# Mutating a helical minibinder against a Plasmodium GSKIP domain-containing protein

Target sequence: MTYNKVVKMNNNEIKIIEKEYENFYDKFSYINENTFCLNIVINDETEERSRSLRENKILKLIIKFHCGYFEVLNNELKKDDNKTFDNIEQIFNTFCPLSFKKFITQRVRDKLTAS

Starting binder sequence: SEEEKEEMRKELKEIIMERLEELFDRASSGIIDRLSRALWKVVIGDAEDVSDELIESLLEVLEEFLEEVEEEEEEEEQ

Modelled complex:
């Protein structure tokens, strides 16, 4: 696997996330070729994990994609917090599990009611 | 008949939603991570209307993860 092929694979993975989760996030921003920012609206006040990372119901996640894993770069995270994840779903389940569960459930329901 | 097929599909959809809720309530965080990803891959597939293939795929995913949850629970019980 050459460097150029690895970089191209990273860009494709981020584009896939952008397209597939467009109805989950409020805003998607590219910072550079391997780093992006997601803004997620948190409507459930019991979503405790995101409380320290969100402002006015907006959870901002700054995410860097490495070859084979993701790193969350948010400055609010402490040194000993787990910051690396295998996939974007782990990140969502870590930082906004209730919102993501609701999203998946609704997407399954919507798919089942499409004629 | 067409009415019987439609009724069966409605029942299966209800079972899918019940199994999904059960899994989210019972599963460990590690299982939920893998379940969420598996379910997402199924639902972002082709944009066909509700097909028997979609229903079957969702049921297979849910049953597989339910078996895994039951195995974990048995290990925790001693």
């Amino acid at each position: 696997m050459t460097y150029n092929k690895v970089v191209k694979m990273n860009n494709n993975e981020i584009k896939i996330i952008e397209k597939e989760y467009e109805n989950f996030y409020d805003k998607f921003s590219y910072i550079n070729e391997n780093t992006f920012c997601l803004n997620i609206v948190i409507n459930d006040e019991t979503e405790e994990r995101s409380r320290s990372l969100r402002e006015n119901k907006i959870l901002k996640l700054i995410i860097k994609f490495h070859c084979g894993y993701f790193e969350v770069l948010n400055n609010e995270l402490k040194k000993d917090d787990n910051k690396t994840f295998d996939n974007i779903e782990q990140i969502f389940n870590t930082f906004c599990p209730l919102s993501f569960k609701k999203f998946i459930t609704q997407r399954v329901r919507d798919k089942l009611t499409a004629s | 008949s067409e009415e019987e097929k439609e009724e069966m599909r409605k029942e299966l959809k209800e079972i899918i939603m019940e199994r999904l809720e059960e899994l989210f309530d019972r599963a460990s965080s590690g299982i939920i991570d893998r379940l969420s990803r598996a379910l997402w891959k199924v639902v972002i597939g082709d944009a066909e209307d509700v097909s028997d293939e979609l229903i079957e795929s969702l049921l297979e995913v849910l049953e597989e993860f339910l078996e895994e949850v039951e195995e974990e629970e048995e290990e925790e019980e001693q």

The site on this Plasmodium GSKIP domain-containing protein centered on a helix with a hydrophobic stripe (F100, I104, V108, L112) bordered by K101, R107, R109 and K111. Beside it lay a more polar patch that included target E20, Y21, E89, Q90 and N93. The 78-residue binder met this surface with three helices and the loop between helices 2 and 3. Every structure and outcome here came from a model's prediction, not from an experiment. All mutations were in the binder.

## Helices 1 and 2 across the stripe and the polar patch

The first variant, I44N, left predicted affinity about where it was. On helix 2, I44 had rested against target E20. Asparagine kept that contact and added a hydrogen bond, while binder V43 lost its backbone hydrogen bond to target K111. The trade appeared even, and the starting sequence remained the best design so far.

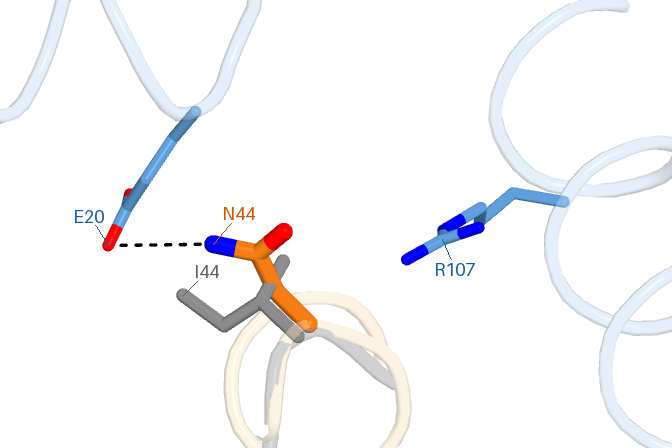
I44N near target E20 and R107, with the old side chain in gray, the new one in orange and target residues in blue. Each close-up shows one of several predicted models, with close polar atoms joined by dashes; a bond that most other predictions lack is treated as absent in the text.

L39D was predicted to destabilize the complex severely. L39, also on helix 2, had leaned on target I104, and with aspartate there the binder could not be placed reliably. Burying a carboxylate against a hydrophobic side chain strips away its water and offers nothing in return, which was the likely problem.

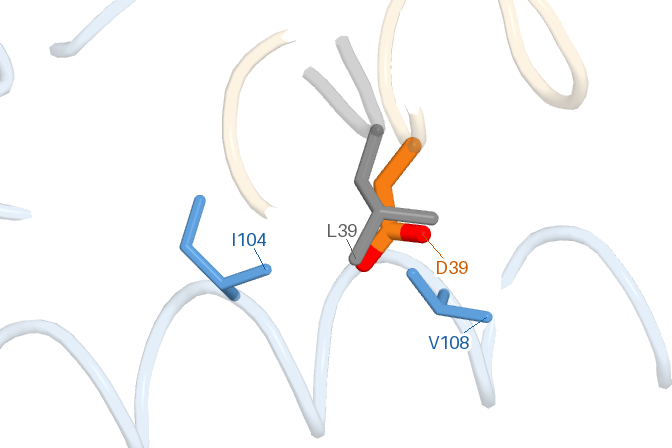
L39D beside target I104 and V108.

With F24E, predicted binding was much weaker. The helix 1 phenylalanine had lain against target K101, and the variant gave no dependable binding mode. A nearby lysine can make glutamate look attractive, but most of a lysine side chain is hydrocarbon, and this spot may have been too sheltered for a charge.

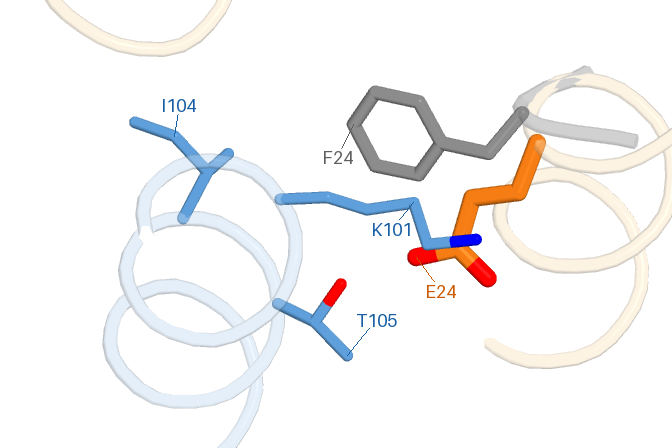
F24E laid onto the earlier design's pose, with target K101, I104 and T105.

The pair I32Y and A47W lowered predicted affinity. On helix 2, tyrosine settled against target N93, which I32 had only grazed, while the loop tryptophan reached target K111 no better than alanine had. These contacts did not explain the decline, and neither mutation was tested alone.

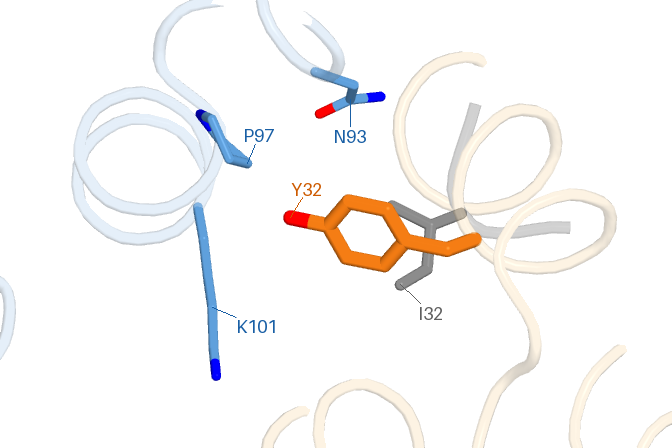
I32Y with target N93, P97 and K101.

D33T made no real difference to predicted binding. D33 on helix 2 had touched target Q90 and hydrogen-bonded to N93, whereas threonine sat against E89 and Q90 without that bond. Binder W40 also lost its hydrogen bond to target Y21, so neither bond seemed essential. The mutation was not kept.

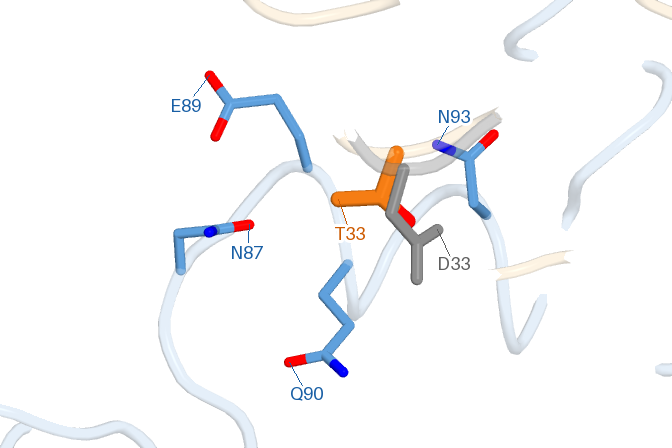
D33T among target N87, E89, Q90 and N93.

L39Y was predicted to impair binding, though less than L39D. The side chain switched from target I104 to V108, and binder V43 lost its backbone bond to target K111. Gains elsewhere, including salt bridges from binder E21 and D25 to target K101, did not compensate. The long, hydroxyl-tipped ring probably fitted this space less well than leucine.

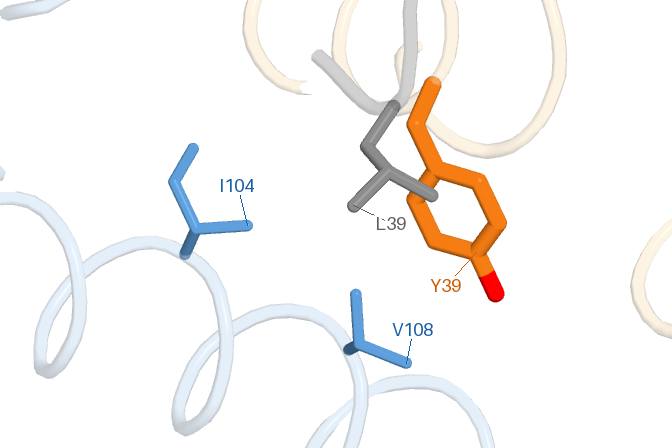
L39Y next to target I104 and V108.

Predicted affinity decreased sharply with I16F plus A47V. On helix 1, phenylalanine kept the contact with target L112 and also reached V108, and V47 formed a backbone hydrogen bond to target K111. Despite further gains, binder S36, R37 and L54 stopped packing against target F100, E89 and K111, respectively. Added bulk may have disturbed the fit, but the two mutations could not be separated.

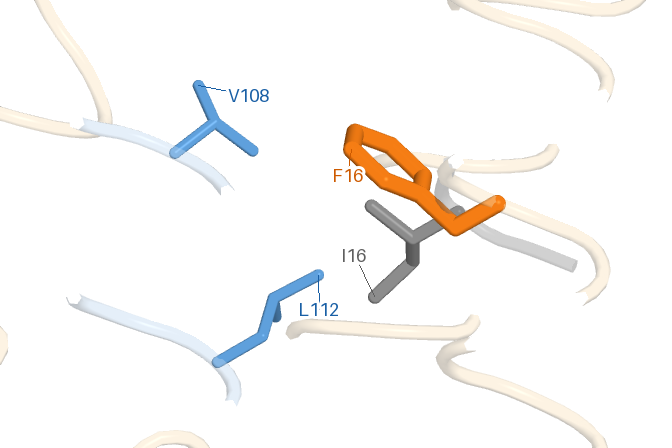
I16F with target V108 and L112.

After D25E, predicted binding was essentially unchanged. D25 on helix 1 had only brushed target K101, and glutamate found no lasting partner, as might be expected at the rim. Binder F24 and I32 picked up contacts with target I104 and K101, respectively, without evident benefit, so D25 stayed.

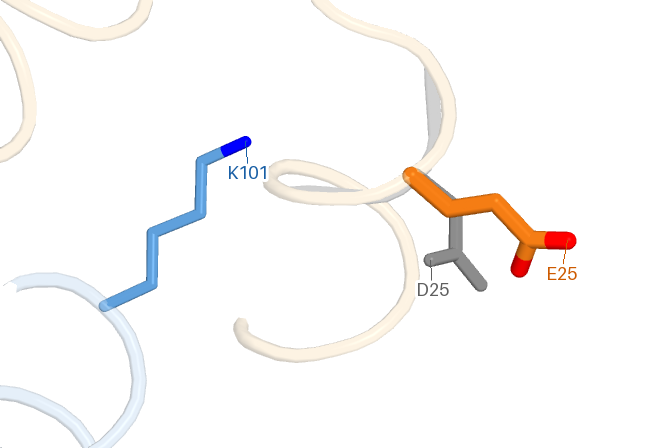
D25E near target K101.

S36N was predicted to impair binding greatly. S36 on helix 2 had hydrogen-bonded to target N93 while tucked against F100, and the variant had no trustworthy placement. Asparagine can also form hydrogen bonds, so the trouble may have been the shape and reach of its short amide side chain.

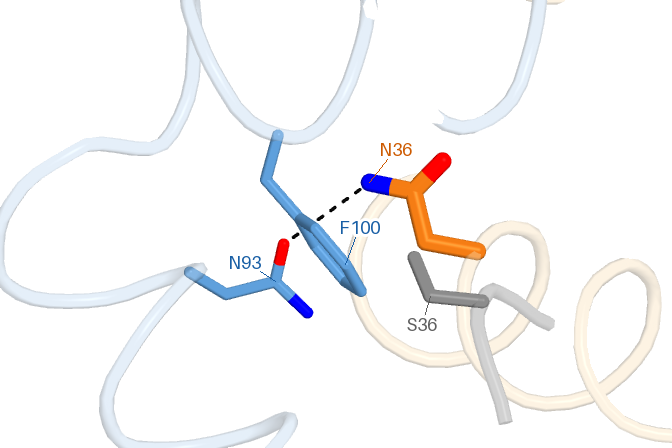
S36N beside target N93 and F100.

For W40D, predicted affinity was far lower. The helix 2 tryptophan had covered target E20, Y21, F103, I104 and R107 and hydrogen-bonded to Y21. Aspartate made a salt bridge with R107 but sat close to the target's acidic E20 and E89. Lost packing and charge repulsion plausibly outweighed the new ion pair.

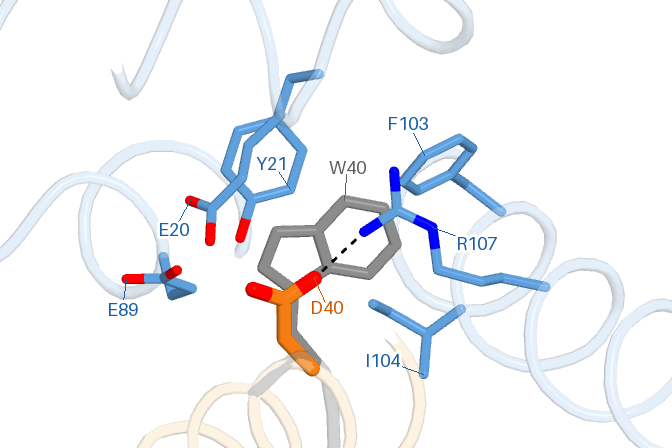
W40D with target E20, Y21, E89, F103, I104 and R107.

Combining S36D with A47V was predicted to destabilize the complex badly. The serine had engaged target N93 and F100 and the alanine had skimmed K111, but the new arrangement was too uncertain to read. A carboxylate near target F100 and E89 could have been costly, although A47V may also have contributed.

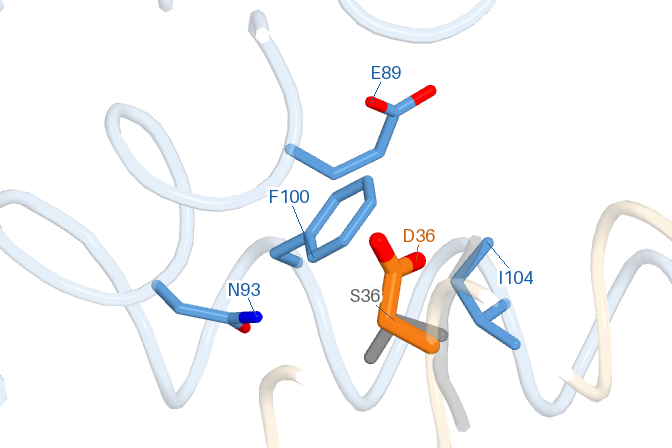
S36D amid target E89, N93, F100 and I104.

## Helices 3 and 1 along the target's last helix

L54R with L58K made predicted binding far weaker. These helix 3 leucines had pressed against target K111 and L112, respectively. R54 held no stable contact, K58 scarcely reached L112, and the binder shifted, with I16 and L39 losing their packing on target L112 and I104. Together, the positive charges probably suited neither the hydrophobic stripe nor its basic border.

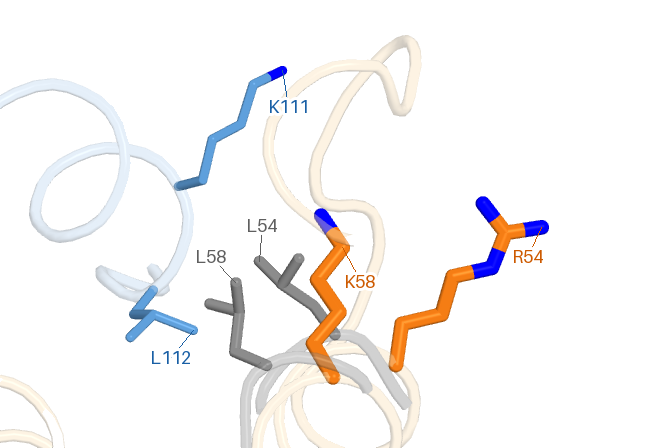
L54R and L58K with target K111 and L112, the old binder laid onto the new pose.

L20F brought a large decrease in predicted affinity. L20 on helix 1 had fitted against target T105 and V108. Phenylalanine kept both and added I104, and binder E21 gained a salt bridge to target K101. The contacts alone did not account for the result, though a rigid ring may have crowded an already filled space.

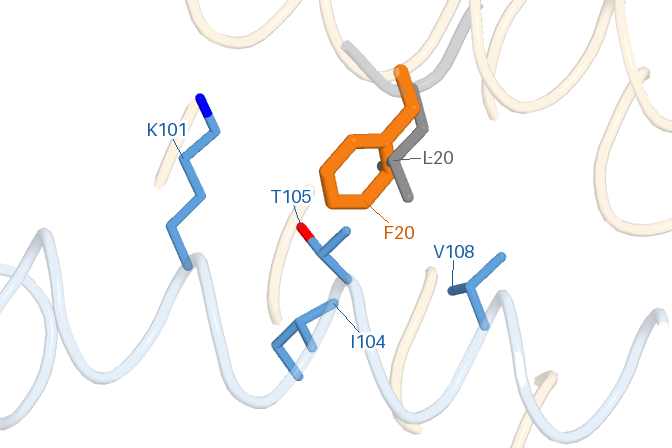
L20F facing target K101, I104, T105 and V108.

## Helix 2 and the following loop

Predicted binding was much weaker for S36N together with K41R. N36 kept the serine's hydrogen bond to target N93 and its contact with F100, and also touched I104. Position 41 on helix 2 had no consistent partner before or after, and binder W40 lost its bond to target Y21. These changes explained little, but the result for S36N alone pointed to the asparagine.

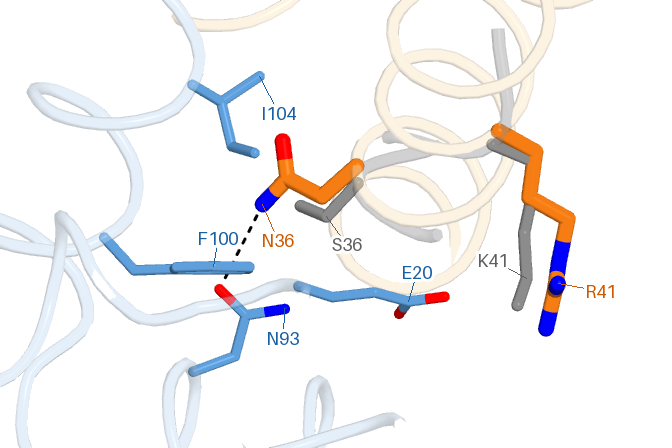
S36N and K41R with target E20, N93, F100 and I104.

V50G was predicted to stabilize the complex. The loop valine had contacted target L112 and A114, with a backbone-to-backbone hydrogen bond to A114. Glycine bonded to the backbone of target K111 instead, binder D49 came against K111, and binder E21 and D25 formed salt bridges with target K101. Glycine allows backbone angles that valine resists, which may have let the loop settle around K111. This variant became the best design so far.

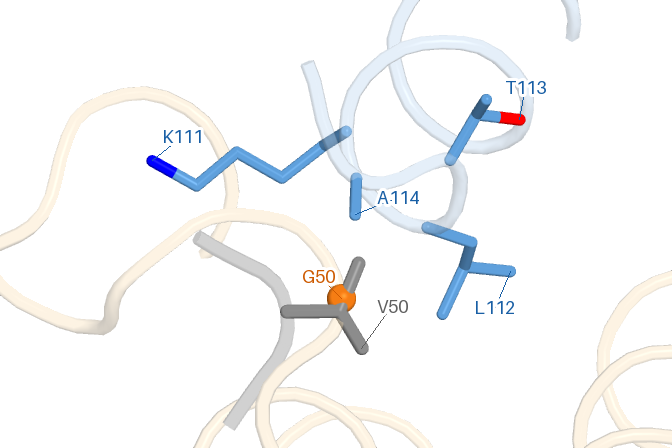
V50G alongside target K111, L112, T113 and A114.

Adding S36Q and W40L to that design increased predicted affinity. Glutamine preserved the hydrogen bond to target N93 and the contact with F100, and extended to I104. Leucine covered only Y21 and I104 of the tryptophan's broad footprint. Binder V43 gained packing on target K111, while binder D25 lost its salt bridge.

Glutamine's extra methylene may have positioned the amide better than asparagine could, or the smaller residue one turn away at 40 may have made room for it. Neither mutation was isolated, so the credit went to the pair, which was carried forward with V50G.

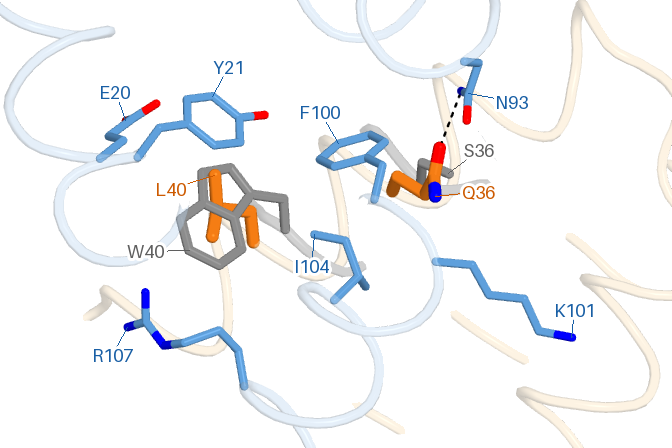
S36Q and W40L with target residues including Y21, N93, F100 and I104.

I44R plus D49L was predicted to impair binding severely relative to this new best design so far. I44 had touched target E20, and D49 in the loop had both packed against target K111 and formed a salt bridge with it. No reliable complex emerged for the variant. Losing that ion pair was one plausible cause, and bringing arginine near the target's basic helix was another.

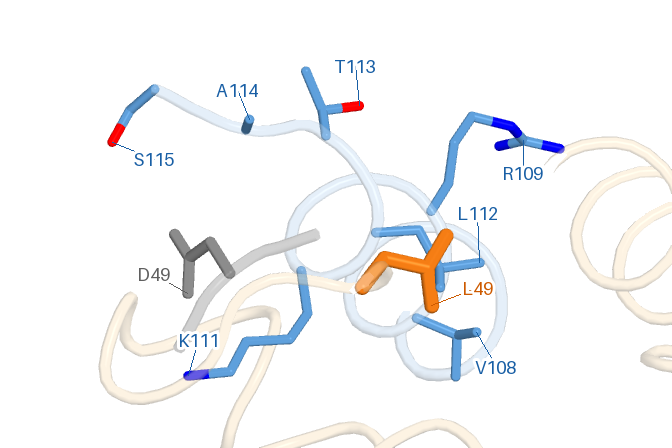
D49L laid onto the earlier design's pose, with target residues including K111, L112 and S115.

## Around target I104 and K101

With L39I, predicted affinity held about level. Isoleucine lay against target I104 just as leucine had. Alongside the aspartate and tyrosine results, this suggested a preference for a medium-sized aliphatic side chain, with branching mattering little. Leucine was retained.

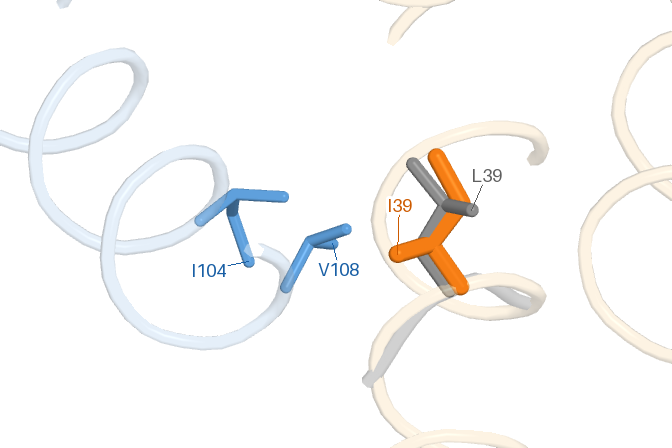
L39I beside target I104 and V108.

F24Q left predicted binding neither clearly stronger nor weaker. Glutamine kept the ring's contacts with target K101 and I104 and added hydrogen bonds to T105 and the K101 backbone. Binder M17 and E21 gained packing, but E21 lost its salt bridge and L40 its contact with target I104. The contrast with F24E suggested that charge mattered more than loss of the ring, although the two were tested in different backgrounds. The mutation was not adopted.

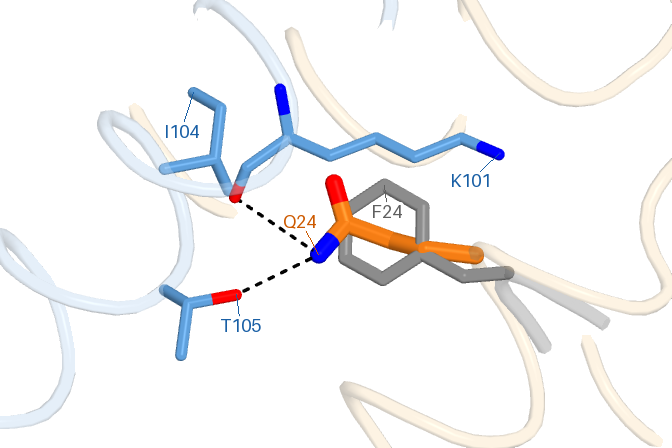
F24Q with target K101, I104 and T105.

## The whole interface

The best design overall carried S36Q, W40L and V50G. Its predicted affinity was far higher than that of the starting binder, and its interface was modelled with confidence.

Final binder sequence: SEEEKEEMRKELKEIIMERLEELFDRASSGIIDRLQRALLKVVIGDAEDGSDELIESLLEVLEEFLEEVEEEEEEEEQ

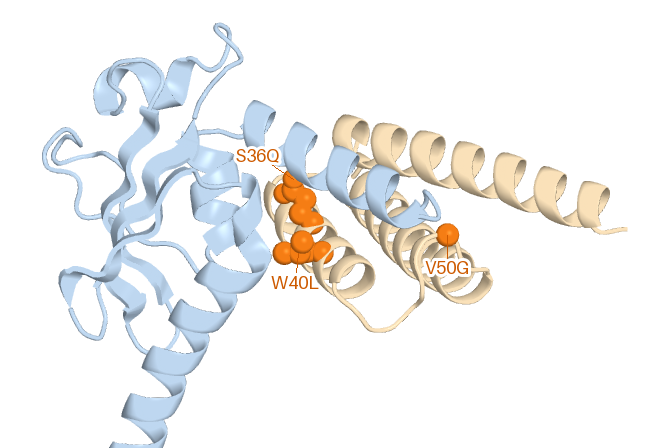
The final complex, with the target in pale blue, the binder in pale orange and the side chains that differ from the start as orange spheres.

The predictions favored medium-sized aliphatic side chains along the target's hydrophobic stripe: binder I16, L54 and L58 around target L112, binder L20 against target T105 and V108, and leucine or isoleucine at binder 39 against target I104. Variants that put aromatic or charged residues at these positions had lower predicted affinity, even when they added contacts. Binder position 24 accepted phenylalanine or neutral glutamine against target K101 and I104.

Toward the polar patch, the favored combination was binder Q36, hydrogen-bonded to target N93, with hydrophobic L40 against target Y21 and I104. In the loop, the predictions preferred glycine at 50, its backbone bonded to target K111, with binder D49 supplying a complementary charge. Binder positions 25, 33 and 44 tolerated the mild polar substitutions tried.

The choices to avoid, by these predictions, were acidic residues at binder 24, 39 or 40, asparagine at 36 (at least beside W40), and aromatic rings at 20 or 39. Paired mutations also cast doubt on phenylalanine at 16, aspartate at 36, positive charges at 54 and 58, and removing the acid at 49.